The target is a BC1872 family protein from Paenibacillus. Its site consists of strand residues and the loops beside them, and offers both exposed backbone and aromatic and basic side chains.

Target sequence: MTQTALTREQVLALKPGNNLDLIVAIEVMGHEPGEFKDGWIKLGPKFEGCPKRYSTDMSAAWEVIKTVQKEWAWEMKMHNTACEVDVYIGRKVYTSKNVSEAICKAALLAVLDI

The starting design was a 75-residue minibinder: MLIKRRIIVPKLNEGGSQYRVYLGDVYADIEIDEDEEAYVRVFDENDNELPVKKVEMSYDPEEDTYTIDVEFIKN

Predicted complex (target, then binder):
């Protein structure tokens, strides 16, 4: 067991924001970490930048769905009484009032198989 | 000498996007703030900041990219 592997508990504890977005960019979307600034990713041979706001912007979160659907079935279920959504990606699920967070975390659990 | 460069980057976020772009013997740090205004700083290969004289930005909705035209001085 290596110390570098993300655990389920670590993923679930991430709050929507830059750290979750960075991890999604690297682990789900296949970007490489940047060399010039902490929290940046490589966007091409000669440029780097911040990750998209996957965990707070639904347009960005939809790109996560488009990526994972190449390999996993997915589904969303809305709970009318709690205003929460269940996001299923493969055999993993995460529930949140924040749909973007749910997509990001379900995708991470599926891709990392945790 | 006045140098003109055109930089094309994908739109990353609704405001707040940040980039570093290498343009040969210089690099540009670009920030697009929440009001969609572009701020550009240009540096030489020794990390010395060069004077920026003009910055213009436009957005292409079909490509979802920003085009940033920069004029700066390098001696």
């Amino acid at each position: 067991m290596t110390q570098t592997a993300l655990t389920r508990e670590q993923v679930l504890a991430l709050k929507p924001g830059n750290n979750l977005d960075l991890i999604v960019a690297i682990e789900v979307m296949g970007h490489e970490p940047g060399e010039f600034k902490d929290g940046w990713i490589k966007l091409g041979p000669k440029f780097e930048g911040c990750p998209k706001r996957y965990s707070t912007d639904m347009s960005a979160a939809w790109e996560v769905i488009k990526t994972v659907q190449k390999e996993w079935a997915w589904e969303m279920k809305m709970h009318n009484t709690a205003c929460e959504v269940d996001v299923y990606i493969g055999r993993k699920v995460y529930t949140s009032k924040n749909v973007s967070e749910a997509i990001c975390k379900a995708a991470l659990l599926a891709v990392l198989d945790i | 000498m006045l140098i003109k460069r055109r930089i094309i980057v994908p739109k990353l976020n609704e405001g707040g996007s940040q980039y570093r772009v290498y343009l040969g013997d210089v690099y540009a740090d670009i920030e697009i703030d929440e009001d969609e205004e572009a701020y550009v700083r240009v540096f030489d290969e020794n990390d010395n900041e060069l004077p920026v004289k003009k910055v213009e930005m436009s957005y292409d909705p079909e490509e979802d990219t920003y085009t940033i035209d920069v004029e700066f001085i390098k001696n």

All structures and outcomes here were computed, and statements about binding reflect predicted interface quality, untested by experiment.

At the start, the binder's second strand paired with the target, with backbone hydrogen bonds from Q18, R20 and Y22 to target C50, E48 and K46, respectively. Binder P10 and V21 rested against target F47, while the loop from L12 to G15 met target L43 and the stretch from C50 to R53. The starting design served as the first lead, and each design was built from and compared with the current lead.

The R20W variant was predicted to engage the target less strongly than the starting design. Binder R20 had lain against target F36 and W40 while its backbone paired with E48. With tryptophan, no reliable pose emerged. A rigid indole may fit poorly where a flexible, charged chain can lie along aromatic rings.

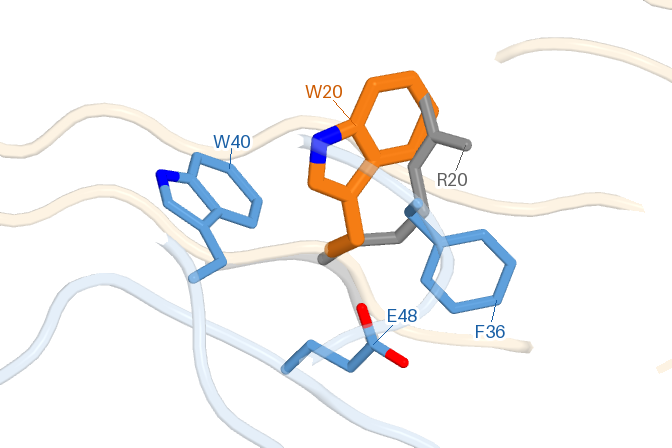
R20W beside target F36, W40 and E48, with the old side chain in gray, the new one in orange and target residues in blue. In every panel, a dashed line is a polar contact in that particular model; the text counts only contacts that most of the models share.

The Q18R variant was expected to bind less avidly than the current lead. Binder Q18 had touched target W40 and paired with the backbone of C50, whereas the arginine variant could not be placed with confidence. Extra length and positive charge may be unwelcome near target K37.

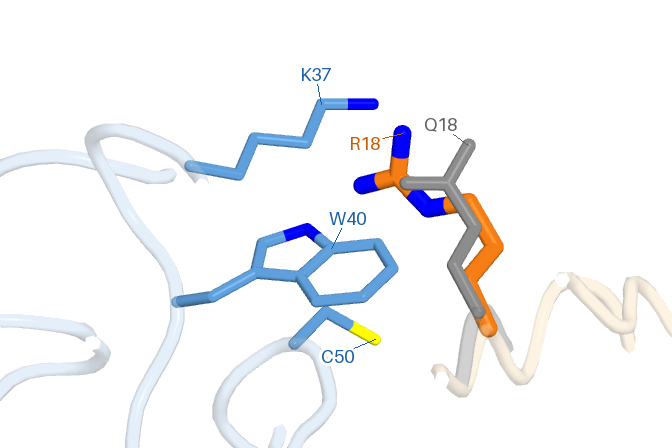
Q18R with target K37, W40 and C50.

When Y19H+Y22F was introduced, predicted binding declined. Binder Y19 had only grazed target W40, L43, E48 and G49, while Y22 lay against F36 and K46. The pair shrank one ring and removed the other's hydroxyl, leaving the binding mode uncertain. Neither substitution was tested alone, so the cost could not be assigned.

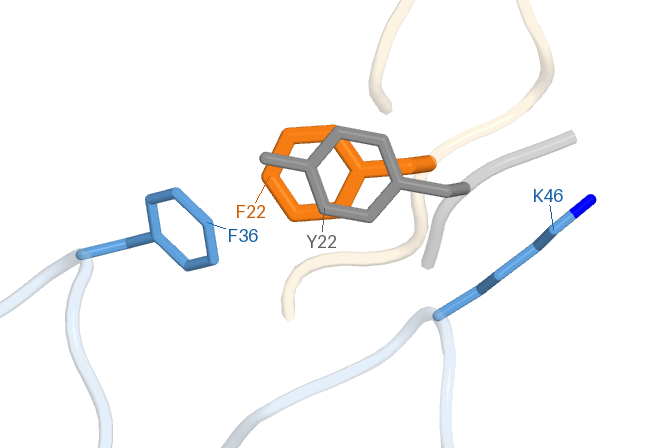
Y22F with target F36 and K46.

In this binder, G16D+Q18F reduced modelled binding. Binder G16, at the start of the second strand, had made only marginal contact with target C50 and R53. The variant had no dependable pose. Losing glycine's backbone freedom or the amide beside target W40 could each have been responsible.

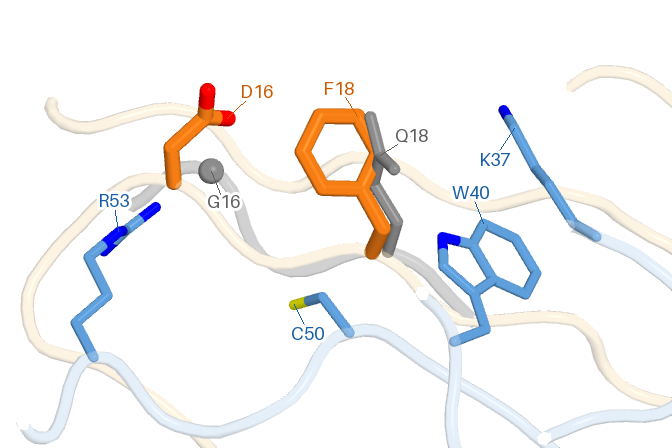
G16D+Q18F with target K37, W40, C50 and R53.

With Y22W applied, predicted binding was enhanced. Binder W22 kept the tyrosine's contacts with target F36 and K46, including the backbone hydrogen bond to K46, and also reached F47 and E48. The larger ring plausibly covered more surface without disturbing the strand pairing. This design became the current lead.

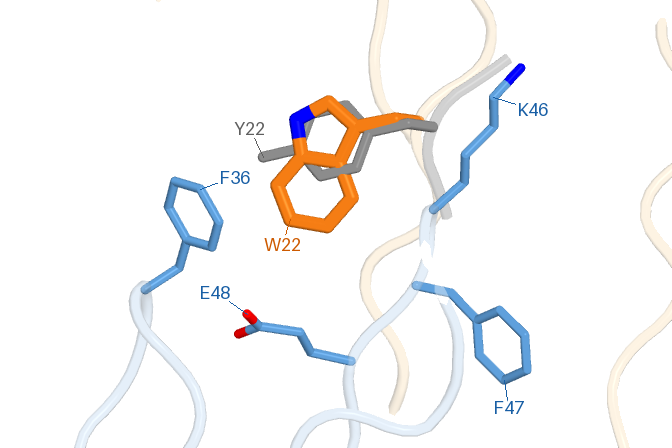
Y22W with target F36, K46, F47 and E48.

P10W was modelled next, and it appeared to impair binding. In the binder's first strand, proline had rested on target F47. Tryptophan met L43 instead, and binder E14 lost its backbone hydrogen bond to target R53. The compact, constrained proline may have helped position the loop that follows it.

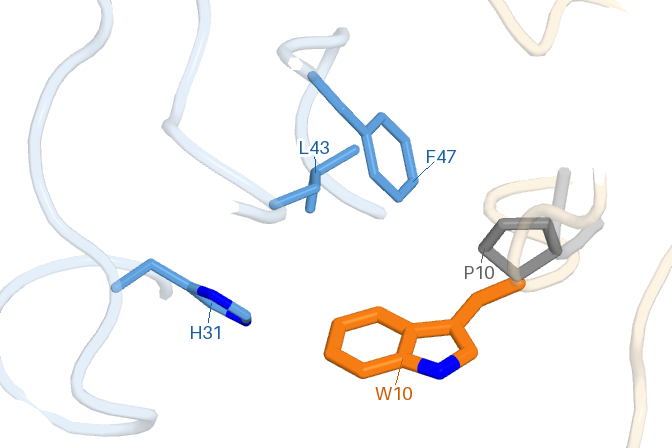
P10W with target H31, L43 and F47.

The R20L variant was predicted to engage the target far less strongly than the current lead. In that lead, binder R20 contacted target W40 and paired with E48, but leucine gave no credible complex. Together with R20W, this suggested that hydrophobicity could not replace arginine's reach and charge, although no salt bridge had been seen.

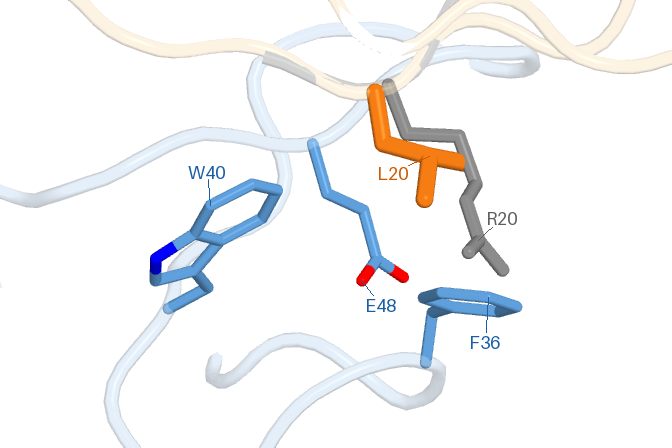
R20L with target F36, W40 and E48.

The L12V variant was expected to bind less avidly than the current lead. Leucine had extended from the binder's loop to target L43 and C50. Valine, shorter and branched nearer the backbone, may have been unable to span that gap, and the pose became uncertain.

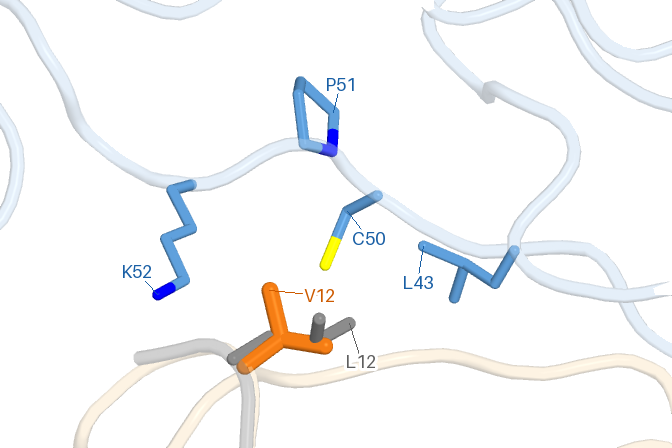
L12V with target L43, C50, P51 and K52.

When Y39H was introduced, predicted binding improved. Neither residue at this position, in the binder's fourth strand, touched the target consistently. Binder L12 regained a contact with target K52 that it had made at the start, so an indirect effect was possible, but the contacts offered no clear explanation. Y39H joined Y22W in the current lead.

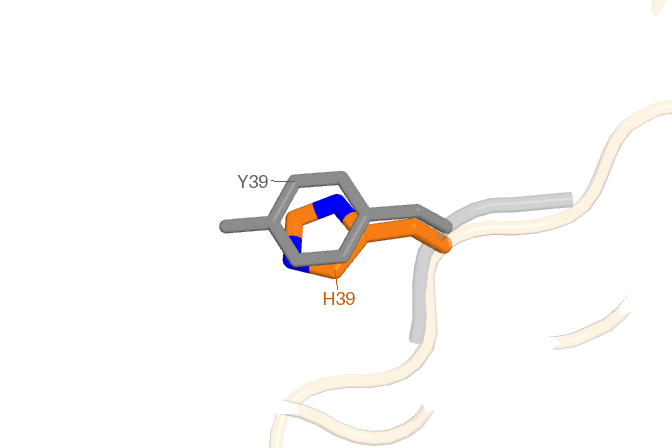
Y39H, with no target residue near enough to be drawn.

In this binder, L12Q left modelled binding about the same. Glutamine preserved leucine's contacts with target L43, C50 and K52 and added a hydrogen bond to the C50 backbone. Binder V9 also gained contact with target F47, and Y19 with L43. Set beside L12V, this suggested that reach mattered more than hydrophobicity here. The new bond may merely have offset the cost of shielding an amide from water, and the lead kept L12.

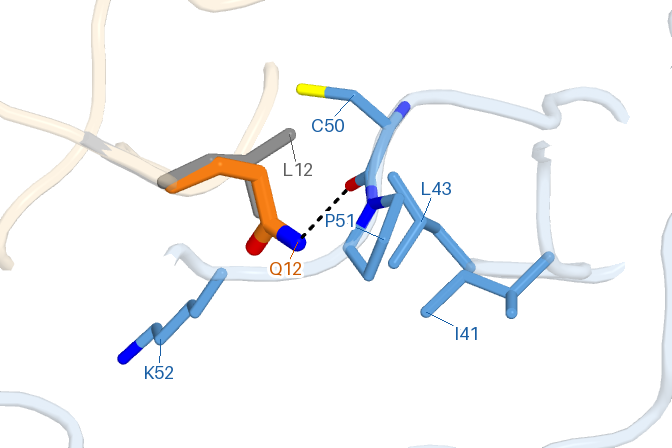
L12Q with target I41, L43, C50, P51 and K52.

With V9L applied, predicted binding was reduced. Valine, in the binder's first strand, had no consistent target contact in the current lead. Leucine reached target F47, but binder L12 lost its contact with K52. The extra bulk may have gained one contact by shifting the nearby loop.

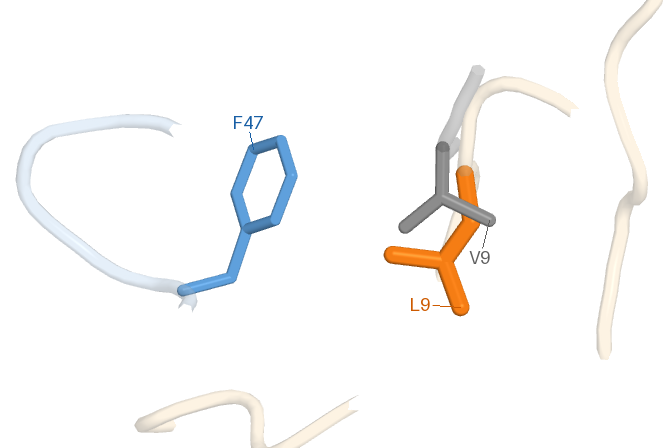
V9L with target F47.

E14W appeared, in the model, to impair binding severely. This loop position held target R53 through its backbone, and that hydrogen bond survived. However, binder L12 lost target K52, and W22 lost F47 and E48. A large hydrophobic ring with no partner to cover may have altered how the whole binder sat.

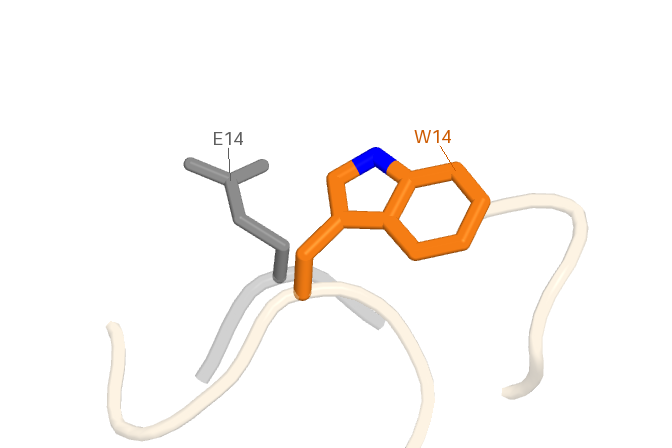
E14W, with no target residue within drawing range.

The L12Q+E14K variant was predicted to engage the target more strongly than the current lead. Binder Q12 again bonded to the backbone of target C50, and the V9 and Y19 contacts seen with L12Q returned. Binder K14 only brushed target R53, in place of glutamate's backbone hydrogen bond. Because L12Q alone had been neutral, the gain pointed to E14K, at least alongside Q12, though the contacts did not explain it. Both substitutions were carried forward.

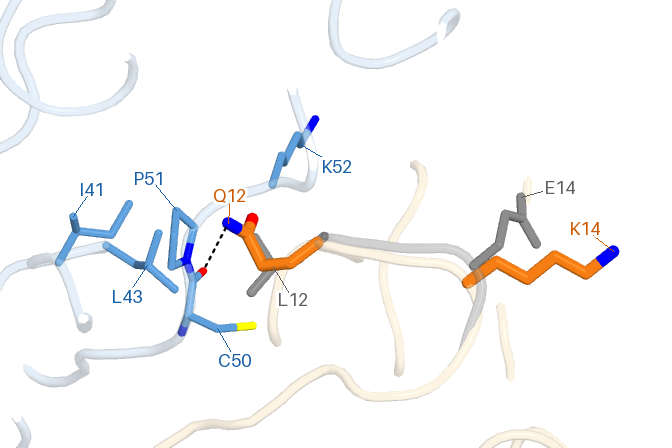
L12Q+E14K with target I41, L43, C50, P51 and K52.

The S17A variant was expected to bind far less avidly than the current lead. Serine and alanine alike scarcely touched target C50 from the second strand, yet the neighbouring loop's contacts changed. Binder Q12 no longer lay against C50, and N13 lost its hydrogen bond to target P51 and its contact with K52. Binder G16 gained a backbone bond to target R53. The serine hydroxyl may have supported the loop's shape.

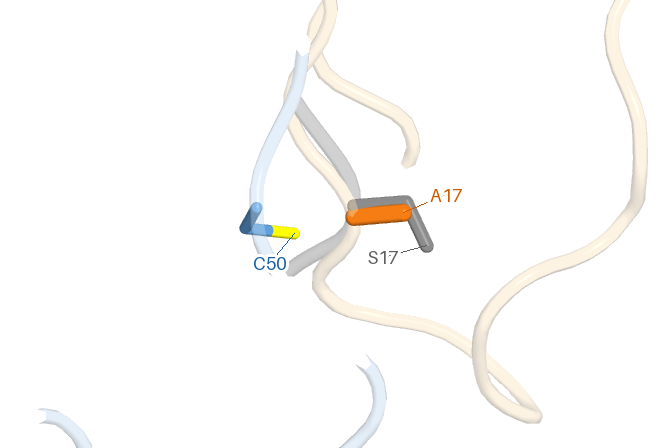
S17A with target C50.

When K11R was introduced, predicted binding improved. Both lysine and arginine at this binder loop position made only glancing contact with target K52, and the positive charge was unchanged, so the contacts left the gain unexplained. K11R was kept in the current lead.

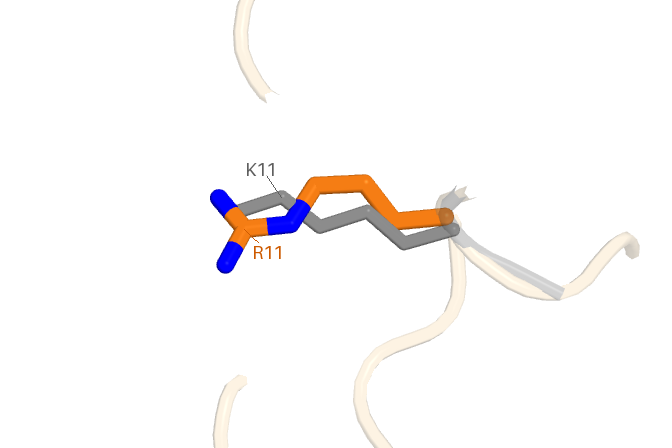
K11R, with no target residue close enough to show.

In this binder, V9W reduced modelled binding. Tryptophan touched target F47, as valine by then did, and binder I7 and Y19 also reached that ring, while G16 gained a backbone bond to target R53. But binder P10 lost F47, and Q12 lost both its packing and its hydrogen bond with target C50. As with V9L, added bulk seemed to come at the loop's expense.

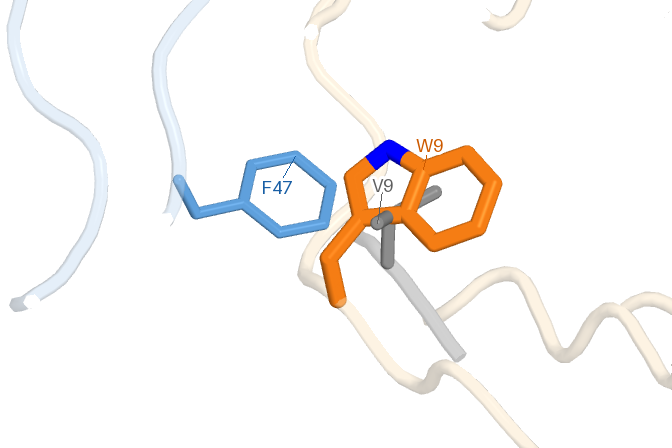
V9W with target F47.

With K14I applied, predicted binding was sharply reduced. In the current lead, the backbone of binder K14 formed a hydrogen bond to target R53, but the isoleucine variant had no trustworthy pose. Taken with E14W, this suggested that the position suits a flexible, polar side chain, even though its contact runs through the backbone.

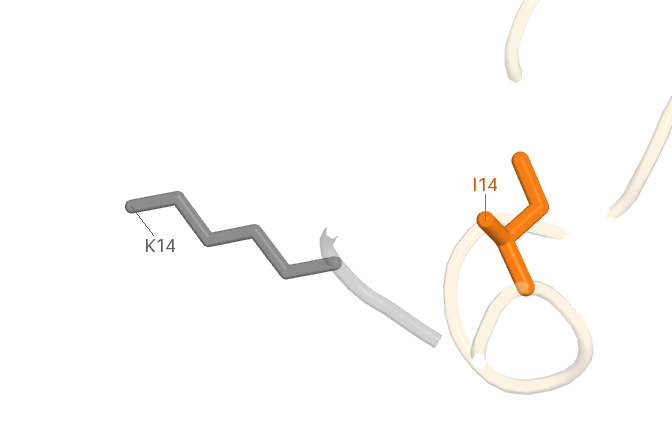
K14I laid onto the earlier design's pose, with no target residue near enough to be drawn.

N13S was then modelled, and it appeared to impair binding greatly. Binder N13 had hydrogen-bonded to the backbones of target P51 and R53 and lain against K52 and R53. Serine retained only a hydrogen bond and contact with R53. Binder K14 also lost its bond to R53, and Q18 its packing against target C50. A short hydroxyl probably could not bridge two backbone sites as the amide had.

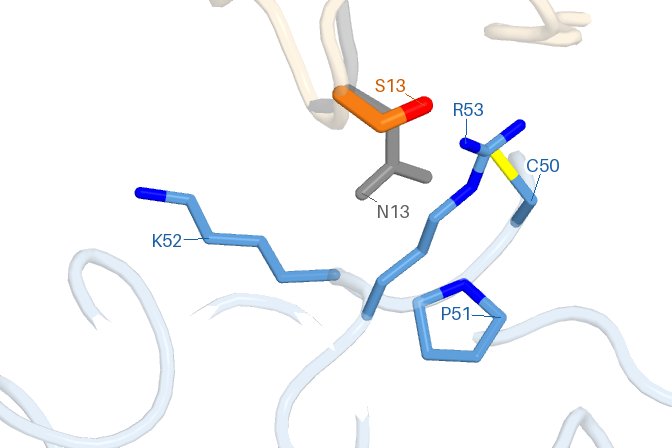
N13S with target C50, P51, K52 and R53.

The N13Y variant was predicted to engage the target far less strongly than the current lead. Replacing the amide that linked target P51 and R53 with a phenol left no convincing pose. With both a smaller and a larger residue faring badly, the fit seemed to depend on asparagine's particular size and bonding geometry.

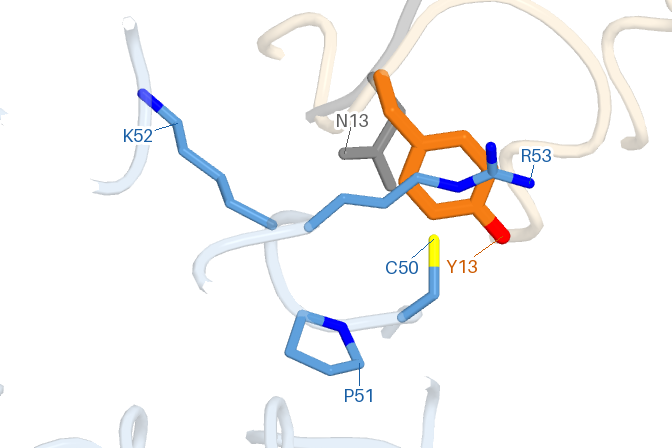
N13Y with target C50, P51, K52 and R53.

The best design overall carried K11R+L12Q+E14K+Y22W+Y39H. It was predicted to bind far better than the starting design, with a confidently modelled interface.

Final sequence: MLIKRRIIVPRQNKGGSQYRVWLGDVYADIEIDEDEEAHVRVFDENDNELPVKKVEMSYDPEEDTYTIDVEFIKN

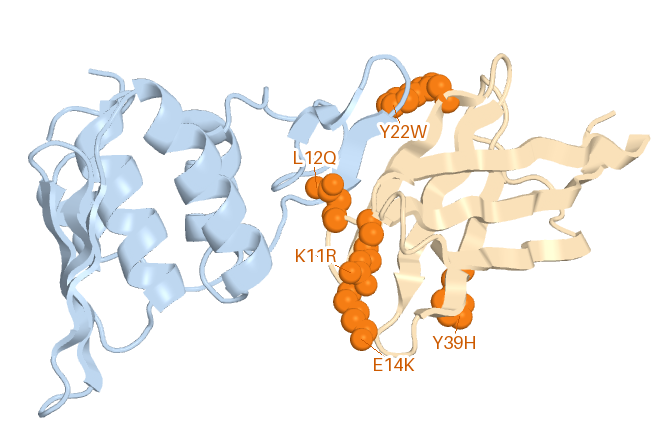
The final complex, with the target in pale blue, the binder in pale orange and side chains that differ from the start as orange spheres.

For this target, the predictions favor a binder strand paired with the backbone of K46, E48 and C50. Along that strand, they favor glutamine at binder position 18 to hydrogen-bond with target W40, arginine at 20 against F36 and W40, and tryptophan at 22 across K46, F47 and E48. Compact V9, P10 and V21 surround target F47, and Y19 meets L43.

In the binder's loop, the predictions favor the reach of glutamine or leucine at 12, asparagine at 13 to bridge target P51 and R53, and lysine at 14, whose backbone joins that of G15 in holding R53. S17, R11 and H39 were also preferred despite little or no direct contact. The predictions argue against extra bulk at 9 or 10, valine at 12, arginine at 18, hydrophobic residues at 14 or 20, and alanine at 17. New contacts around target F47 were not worth loosening the loop's hold on C50 through R53.